Q: What chemical problem does this site pose?

A: The target, a muconolactone Delta-isomerase family protein from Flammeovirgaceae, presents a strand and neighbouring helices rich in acidic side chains. A binder must displace water from them while satisfying both charges and exposed backbone. All structures and outcomes here are computed, and none has been tested experimentally.

Q: The target sequence is: MNYYMVDINLHREQSQNFKELIPKQKSFFHRLMHEGKILDYALSLDKSKIWISFSARSEKEVSDIISKFPLIDFFEVDVHPLAFQNRMNVLIPKVSLN

The starting minibinder, 85 residues long, is: MVKLLLRGLTREEAWRASRAIRRVPRELGSGDDPAPLLIQFPRKVGRLRNLVVKIWTDRSPEEAREIVRRALREAGIDVPIRIVN

In silico complex, binder last:
Amino acid sequence: MNYYMVDINLHREQSQNFKELIPKQKSFFHRLMHEGKILDYALSLDKSKIWISFSARSEKEVSDIISKFPLIDFFEVDVHPLAFQNRMNVLIPKVSLN
Amino acid sequence: MVKLLLRGLTREEAWRASRAIRRVPRELGSGDDPAPLLIQFPRKVGRLRNLVVKIWTDRSPEEAREIVRRALREAGIDVPIRIVN
């Protein structure tokens, strides 16, 4: 498995088509997270940039996934292979509280 | 994999180029299967932009370049395209 940071500039529009694609894009991200393909993603405060952490077998796999994004026509994409990625884990206690 | 560098695009040309190139994967692919491709917008200093196009195709780099050049010209874009490593 390899790790990739995907940098996206999002070109927002006021069109109904764009607005209808947003929930589809969110659903697509959530499915990819369930599949373990996206580890996390973040949206900038001004909503113009998205950063996505990918886990994939190859850059070709990342390309295949990105090409299917509902909002692909509104994305400027850049893909950066990573040497490593360190993540903070949230520990959940396993012991019963009463 | 064929890697192409498109140089000297305006921001508008880069958008039109990316959309035009995404429409030709069947011609770059095998049979009815489109070639996987990735269009990257590297950060650029200055007013003009480059695009990097990575294409997983069995076509030669020269054939892939000419297919892309034709798609760009149909979109009104005529910029240098280099085959790169």

Binder Phe41, in a loop, rests against target Glu76 and forms a backbone hydrogen bond with Val77. Does p.Phe41Met make a better binder?

A: No, it is predicted to be poorer. The model cannot place it with confidence, perhaps because flexible methionine supports the loop less well than a ring.

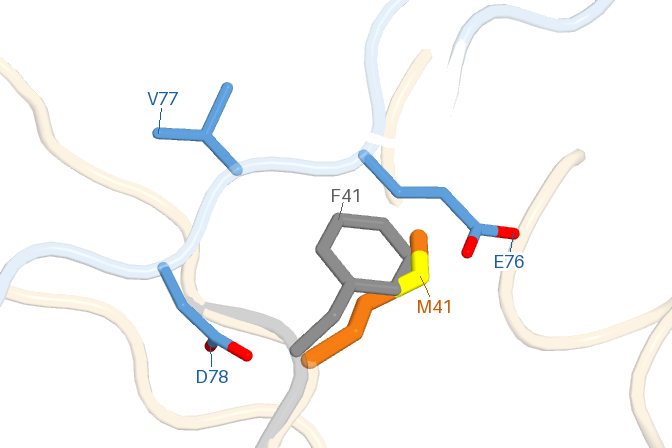
The p.Phe41Met site beside target Glu76, Val77 and Asp78, with the old side chain gray, the new one orange and target residues blue. Only one of the repeated predictions is pictured each time, with dashes for its possible hydrogen bonds; the text goes by what most predictions agree on, which may be fewer bonds.

Q: Binder Leu37, in strand 2, hydrogen-bonds through the backbone to target Ser63. Would p.Leu37Phe be worth keeping?

A: Not especially; predicted binding barely changes. Phenylalanine only grazes target Ser63 and Ser67, so its extra bulk seems to add little.

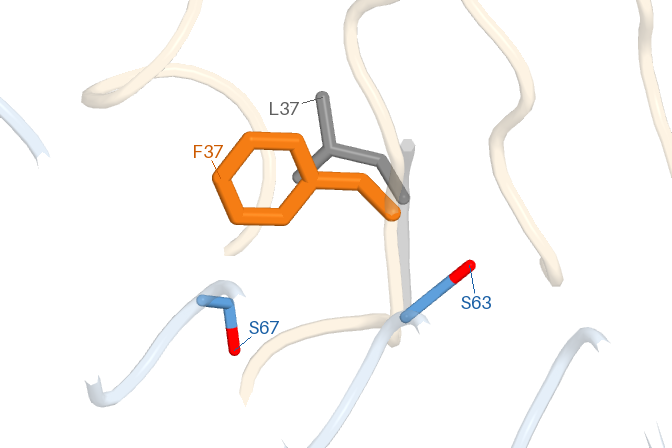
The p.Leu37Phe site with target Ser63 and Ser67.

Q: Binder Trp56, in strand 3, lies against target Glu59, Lys60 and Ser63. Summarise the effect of p.Trp56Tyr.

A: Reduced binding is predicted, with no reliable placement. Tyrosine's smaller ring probably covers less of this helix.

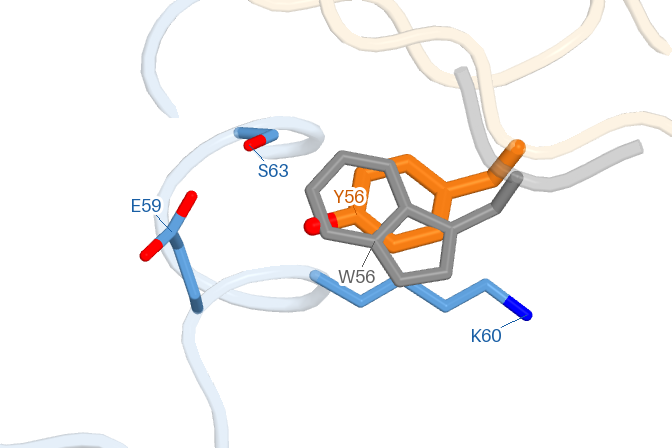
The p.Trp56Tyr site with target Glu59, Lys60 and Ser63.

Q: Is p.Trp56Gln, replacing that same helix-covering tryptophan, better than the running best?

A: No, it is a poorer binder in the model, again without a dependable arrangement. Both replacements suggest that a broad ring matters more here than polar groups.

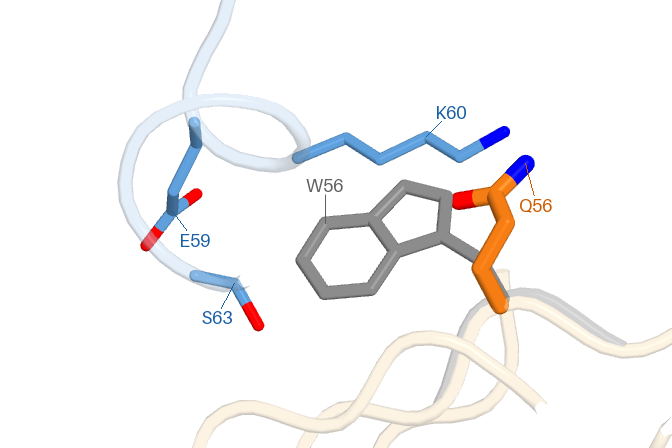
The p.Trp56Gln variant laid onto the earlier design's pose, with target Glu59, Lys60 and Ser63.

Q: Binder Trp15, in helix 1, hydrogen-bonds to target His11 and Glu76 and packs against both, plus Phe74 and Phe75. Would p.Trp15Arg be worth adopting?

A: Yes, predicted binding improves, making this the running best. Arginine still leans on His11 and forms a salt bridge with Glu76. Pairing that charge plausibly outweighs the lost aromatic packing.

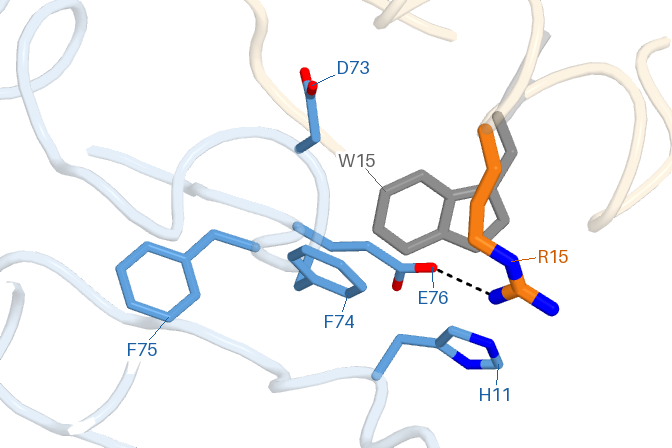
The p.Trp15Arg site with target His11, Phe74, Phe75 and Glu76.

Q: Return to binder Phe41, which contacts target Glu76 and Val77. What follows from p.Phe41Lys?

A: Weaker predicted binding. Lysine forms a salt bridge with target Asp7 and hydrogen bonds with Asn9 and Asp78, but approaches the target's like-charged Lys49. Other contacts rearrange: binder Arg43 pairs with Asp78, while binder Arg22 loses its salt bridge to Asp73 and binder Gln40 its hydrogen bond to Asp78. The gains apparently do not repay the disruption.

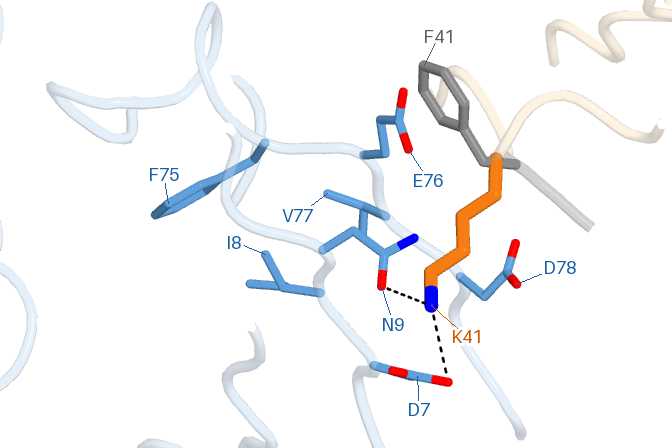
The p.Phe41Lys site with target Asp7, Asn9, Glu76, Val77 and Asp78.

Q: In the running best, binder Leu37 only brushes target Ser63, while its strand neighbour Gln40 hydrogen-bonds to target Asp78 and the Val79 backbone. Do p.Leu37Ile and p.Gln40Asn together make a better binder?

A: Yes, the model favors the pair, and both carry forward. Ile37 makes a backbone hydrogen bond to Ser63; Asn40 keeps the Val79 bond and packs against Asp78. Beta-branched isoleucine may steady the strand, and shorter asparagine may fit more snugly, but their contributions cannot be separated.

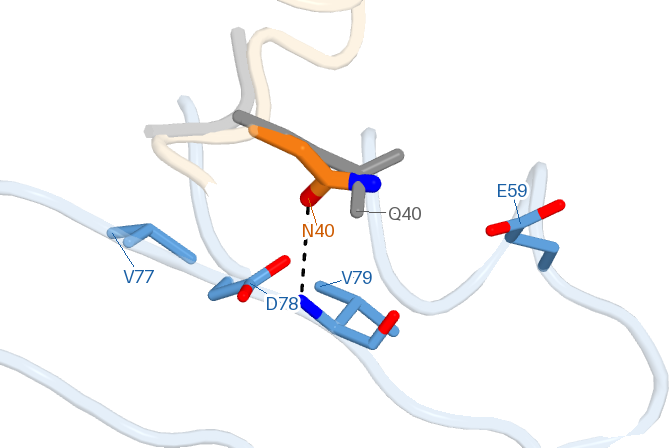
The p.Gln40Asn site with target Val77, Asp78 and Val79.

Q: In that strand, binder Pro36 touches target Lys60, and binder Leu38 touches Glu59 and Val79. Would p.Pro36Ala with p.Leu38Ile be worth keeping?

A: No, predicted binding declines steeply, and the binder's position becomes uncertain. Alanine offers less surface and isoleucine branches differently from leucine, so either or both could spoil the fit.

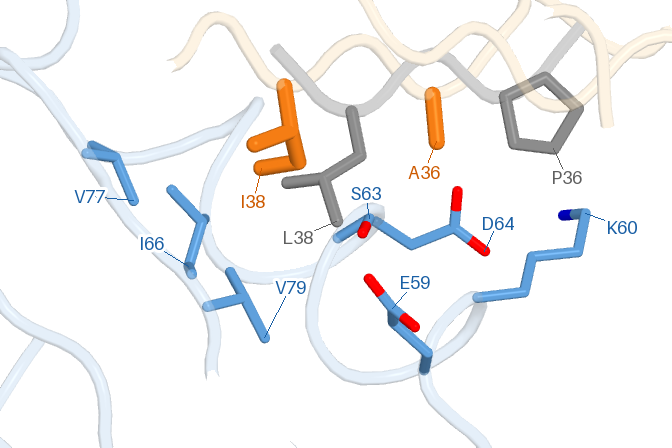
The p.Pro36Ala and p.Leu38Ile sites with target Glu59, Lys60, Ser63, Asp64 and Val79.

Q: Binder Phe41 still sits against target Glu76, bonded to the Val77 backbone. Summarise the consequence of p.Phe41Tyr.

A: Greatly reduced binding is predicted. Tyrosine retains both interactions, so the contacts do not explain the drop.

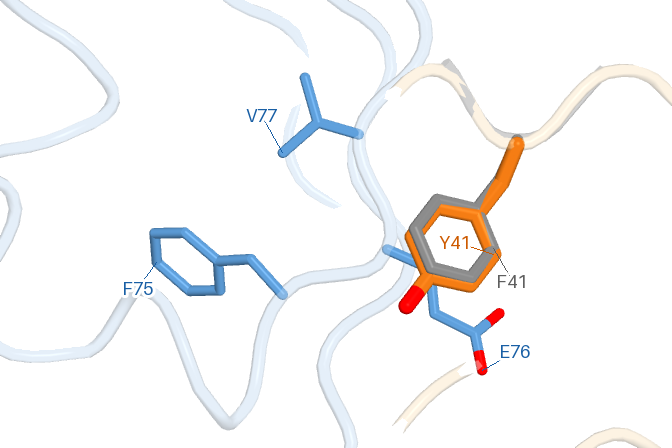
The p.Phe41Tyr site with target Phe75, Glu76 and Val77.

Q: Binder Glu12, in helix 1, has no consistent target contact. Is the p.Glu12Asp design a better binder?

A: No, it is predicted to be on par with the running best. Aspartate preserves the charge and likewise finds no steady partner, which probably explains the tie.

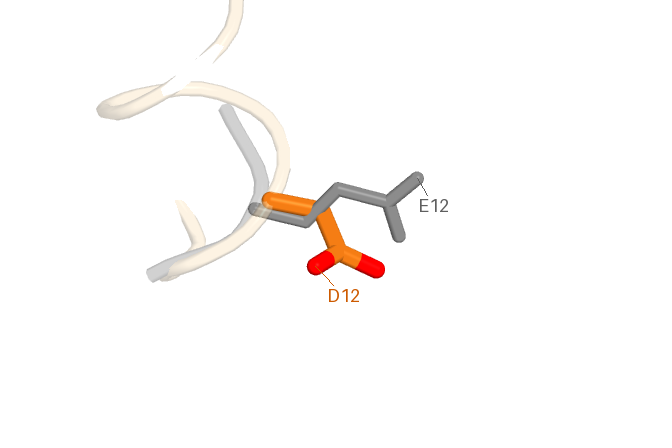
The p.Glu12Asp site, with no target residue near enough to draw.

Q: Next door, binder Arg11 forms a salt bridge with target Glu76. Would p.Arg11Phe be worth adopting?

A: No, modelled binding falls sharply. Phenylalanine packs against target His11 but cannot pair with a carboxylate, suggesting that the positive charge is what counts.

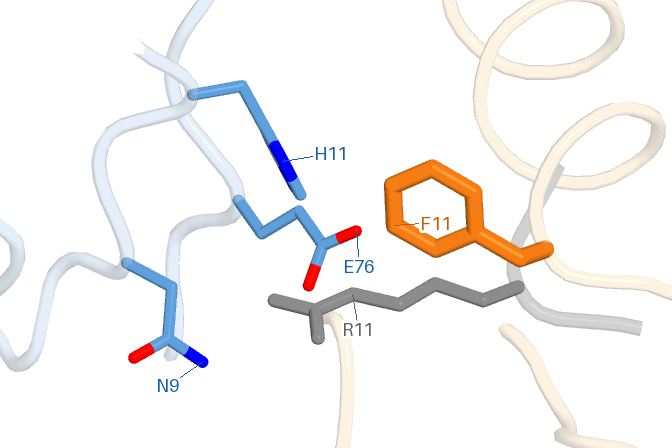
The p.Arg11Phe site with target Asn9, His11 and Glu76.

Q: Binder Pro36 rests on target Lys60. What does p.Pro36Val do to binding?

A: Enhanced binding is predicted, and this becomes the running best. Valine contacts target Lys60, Ser63 and Asp64, although binder Ile37 loses its hydrogen bond to Ser63. A branched, strand-favoring side chain probably fits this helix face more fully.

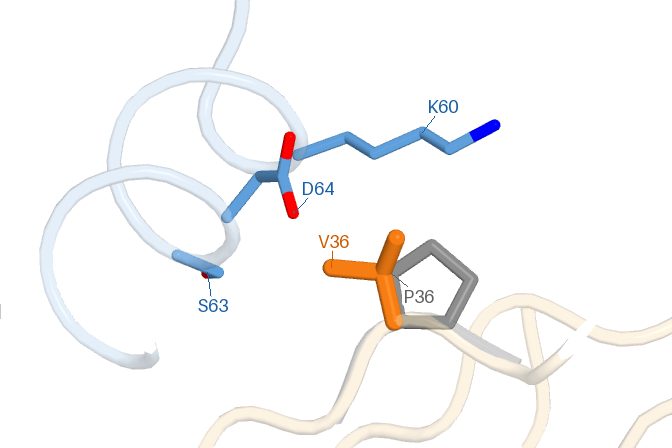
The p.Pro36Val site with target Lys60, Ser63 and Asp64.

Q: Binder Asp33, in a loop, makes no lasting target contact. Does p.Asp33Glu give a better binder?

A: No, the two are level in the predictions. The longer acid still makes no steady contact, so the interface probably notices little.

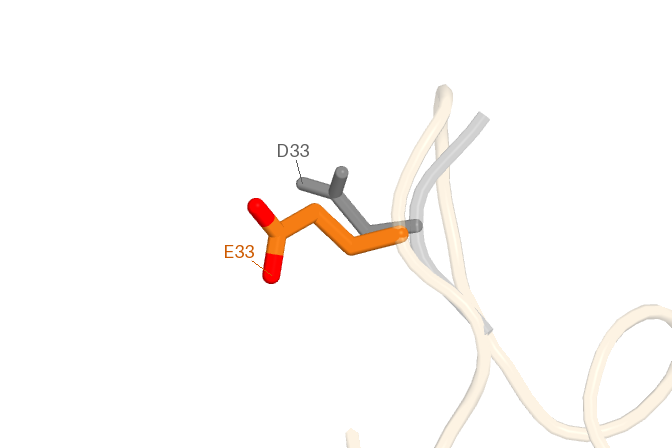
The p.Asp33Glu site, with no target residue close enough to show.

Q: Binder Phe41 contacts target Glu76 and Val77, and binder Arg43, in the same loop, skims Asp78. Would p.Phe41Tyr with p.Arg43Lys be worth keeping?

A: Not especially; computed binding hardly moves. Both positions keep their contacts, while binder Arg15 stops packing against Glu76. Tyrosine's earlier penalty is absent, but this design also contains Val36, so Lys43 cannot be credited with a rescue.

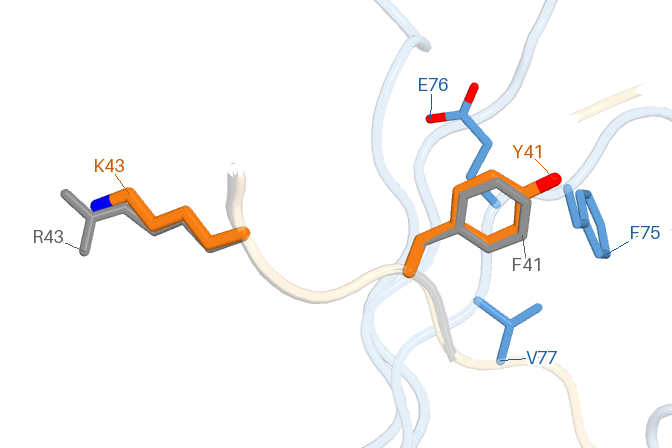
The p.Phe41Tyr and p.Arg43Lys design near target Phe75, Glu76 and Val77.

Q: Binder Ile39, in strand 2, has only glancing contact with target Val77. Summarise the effect of p.Ile39Ala.

A: Much weaker predicted binding. Alanine makes no steady contact, and the binder shifts. Its Arg11 loses the salt bridge to Glu76, and its Arg15 stops packing on His11 and Glu76, pairing with target Glu13. Binder Asn40 and Phe41 gain contacts with Val77 and His11, respectively. Isoleucine probably braces the binder's own fold.

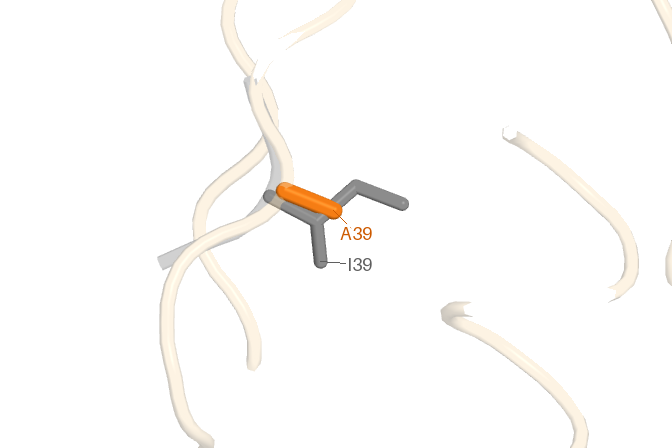
The p.Ile39Ala site, with the old binder laid onto the new pose and no target residue near enough to draw.

Q: Binder Val52, in strand 3, has no persistent target contact. Is p.Val52Pro better than the running best?

A: No, it is expected to bind more poorly. Proline makes no steady contact either, yet binder Arg11 loses its Glu76 salt bridge and binder Arg15 its packing on His11 and Glu76. Lacking a backbone amide hydrogen, proline may distort the sheet that supports helix 1.

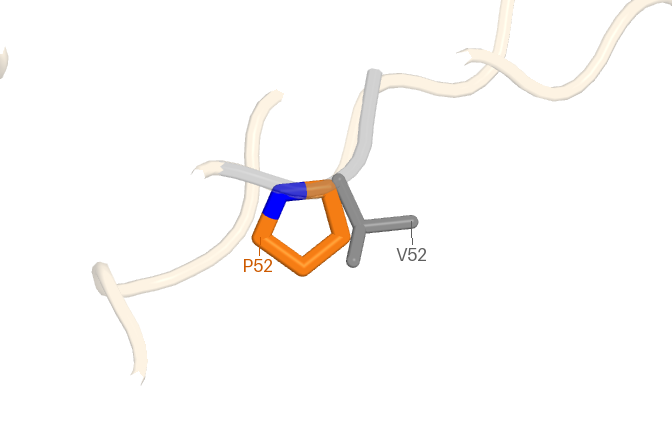
The p.Val52Pro site, with the old binder laid onto the new pose and no target residue within drawing range.

Q: Which design is best overall?

A: The one combining p.Trp15Arg, p.Pro36Val, p.Leu37Ile and p.Gln40Asn. It is predicted to bind far better than the start, with a confidently modelled interface.

Its sequence is: MVKLLLRGLTREEARRASRAIRRVPRELGSGDDPAVILINFPRKVGRLRNLVVKIWTDRSPEEAREIVRRALREAGIDVPIRIVN

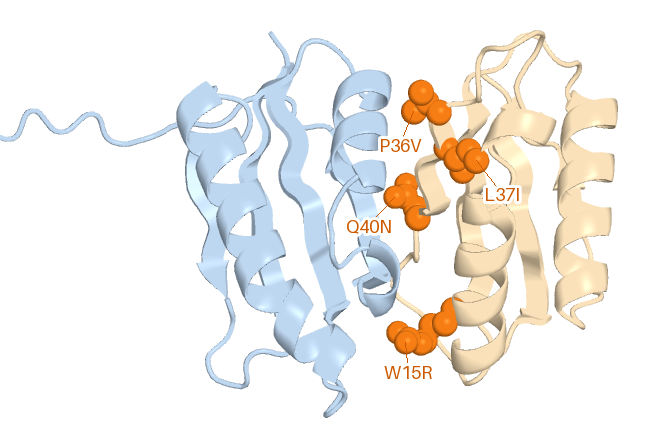
The final complex, with the target pale blue, the binder pale orange and side chains differing from the start as orange spheres.

Q: What does this target want from a binder?

A: The predictions favor positive side chains facing its acids. Binder Arg11, Arg15 and Arg49 converge on target Glu76, while binder Arg22 pairs with Asp73 and binder Lys54 with Glu59. The designs probe this preference directly only at positions 11 and 15.

Against the target's helix, they favor a broad tryptophan at binder position 56 and compact, branched valine at 36, with Leu38 reaching across to target Val79. Along the target's strand, binder Asn40 and Phe41 hydrogen-bond to the backbone of Val79 and Val77. Phenylalanine is the safest choice at 41: methionine and lysine fare worse, and tyrosine depends on context.

The predictions argue against removing the charge at binder position 11, shrinking Trp56, or combining Ala36 with Ile38. They also disfavor trimming Ile39 or placing proline at 52, since residues that scarcely meet the target can apparently hold the contacting ones in place.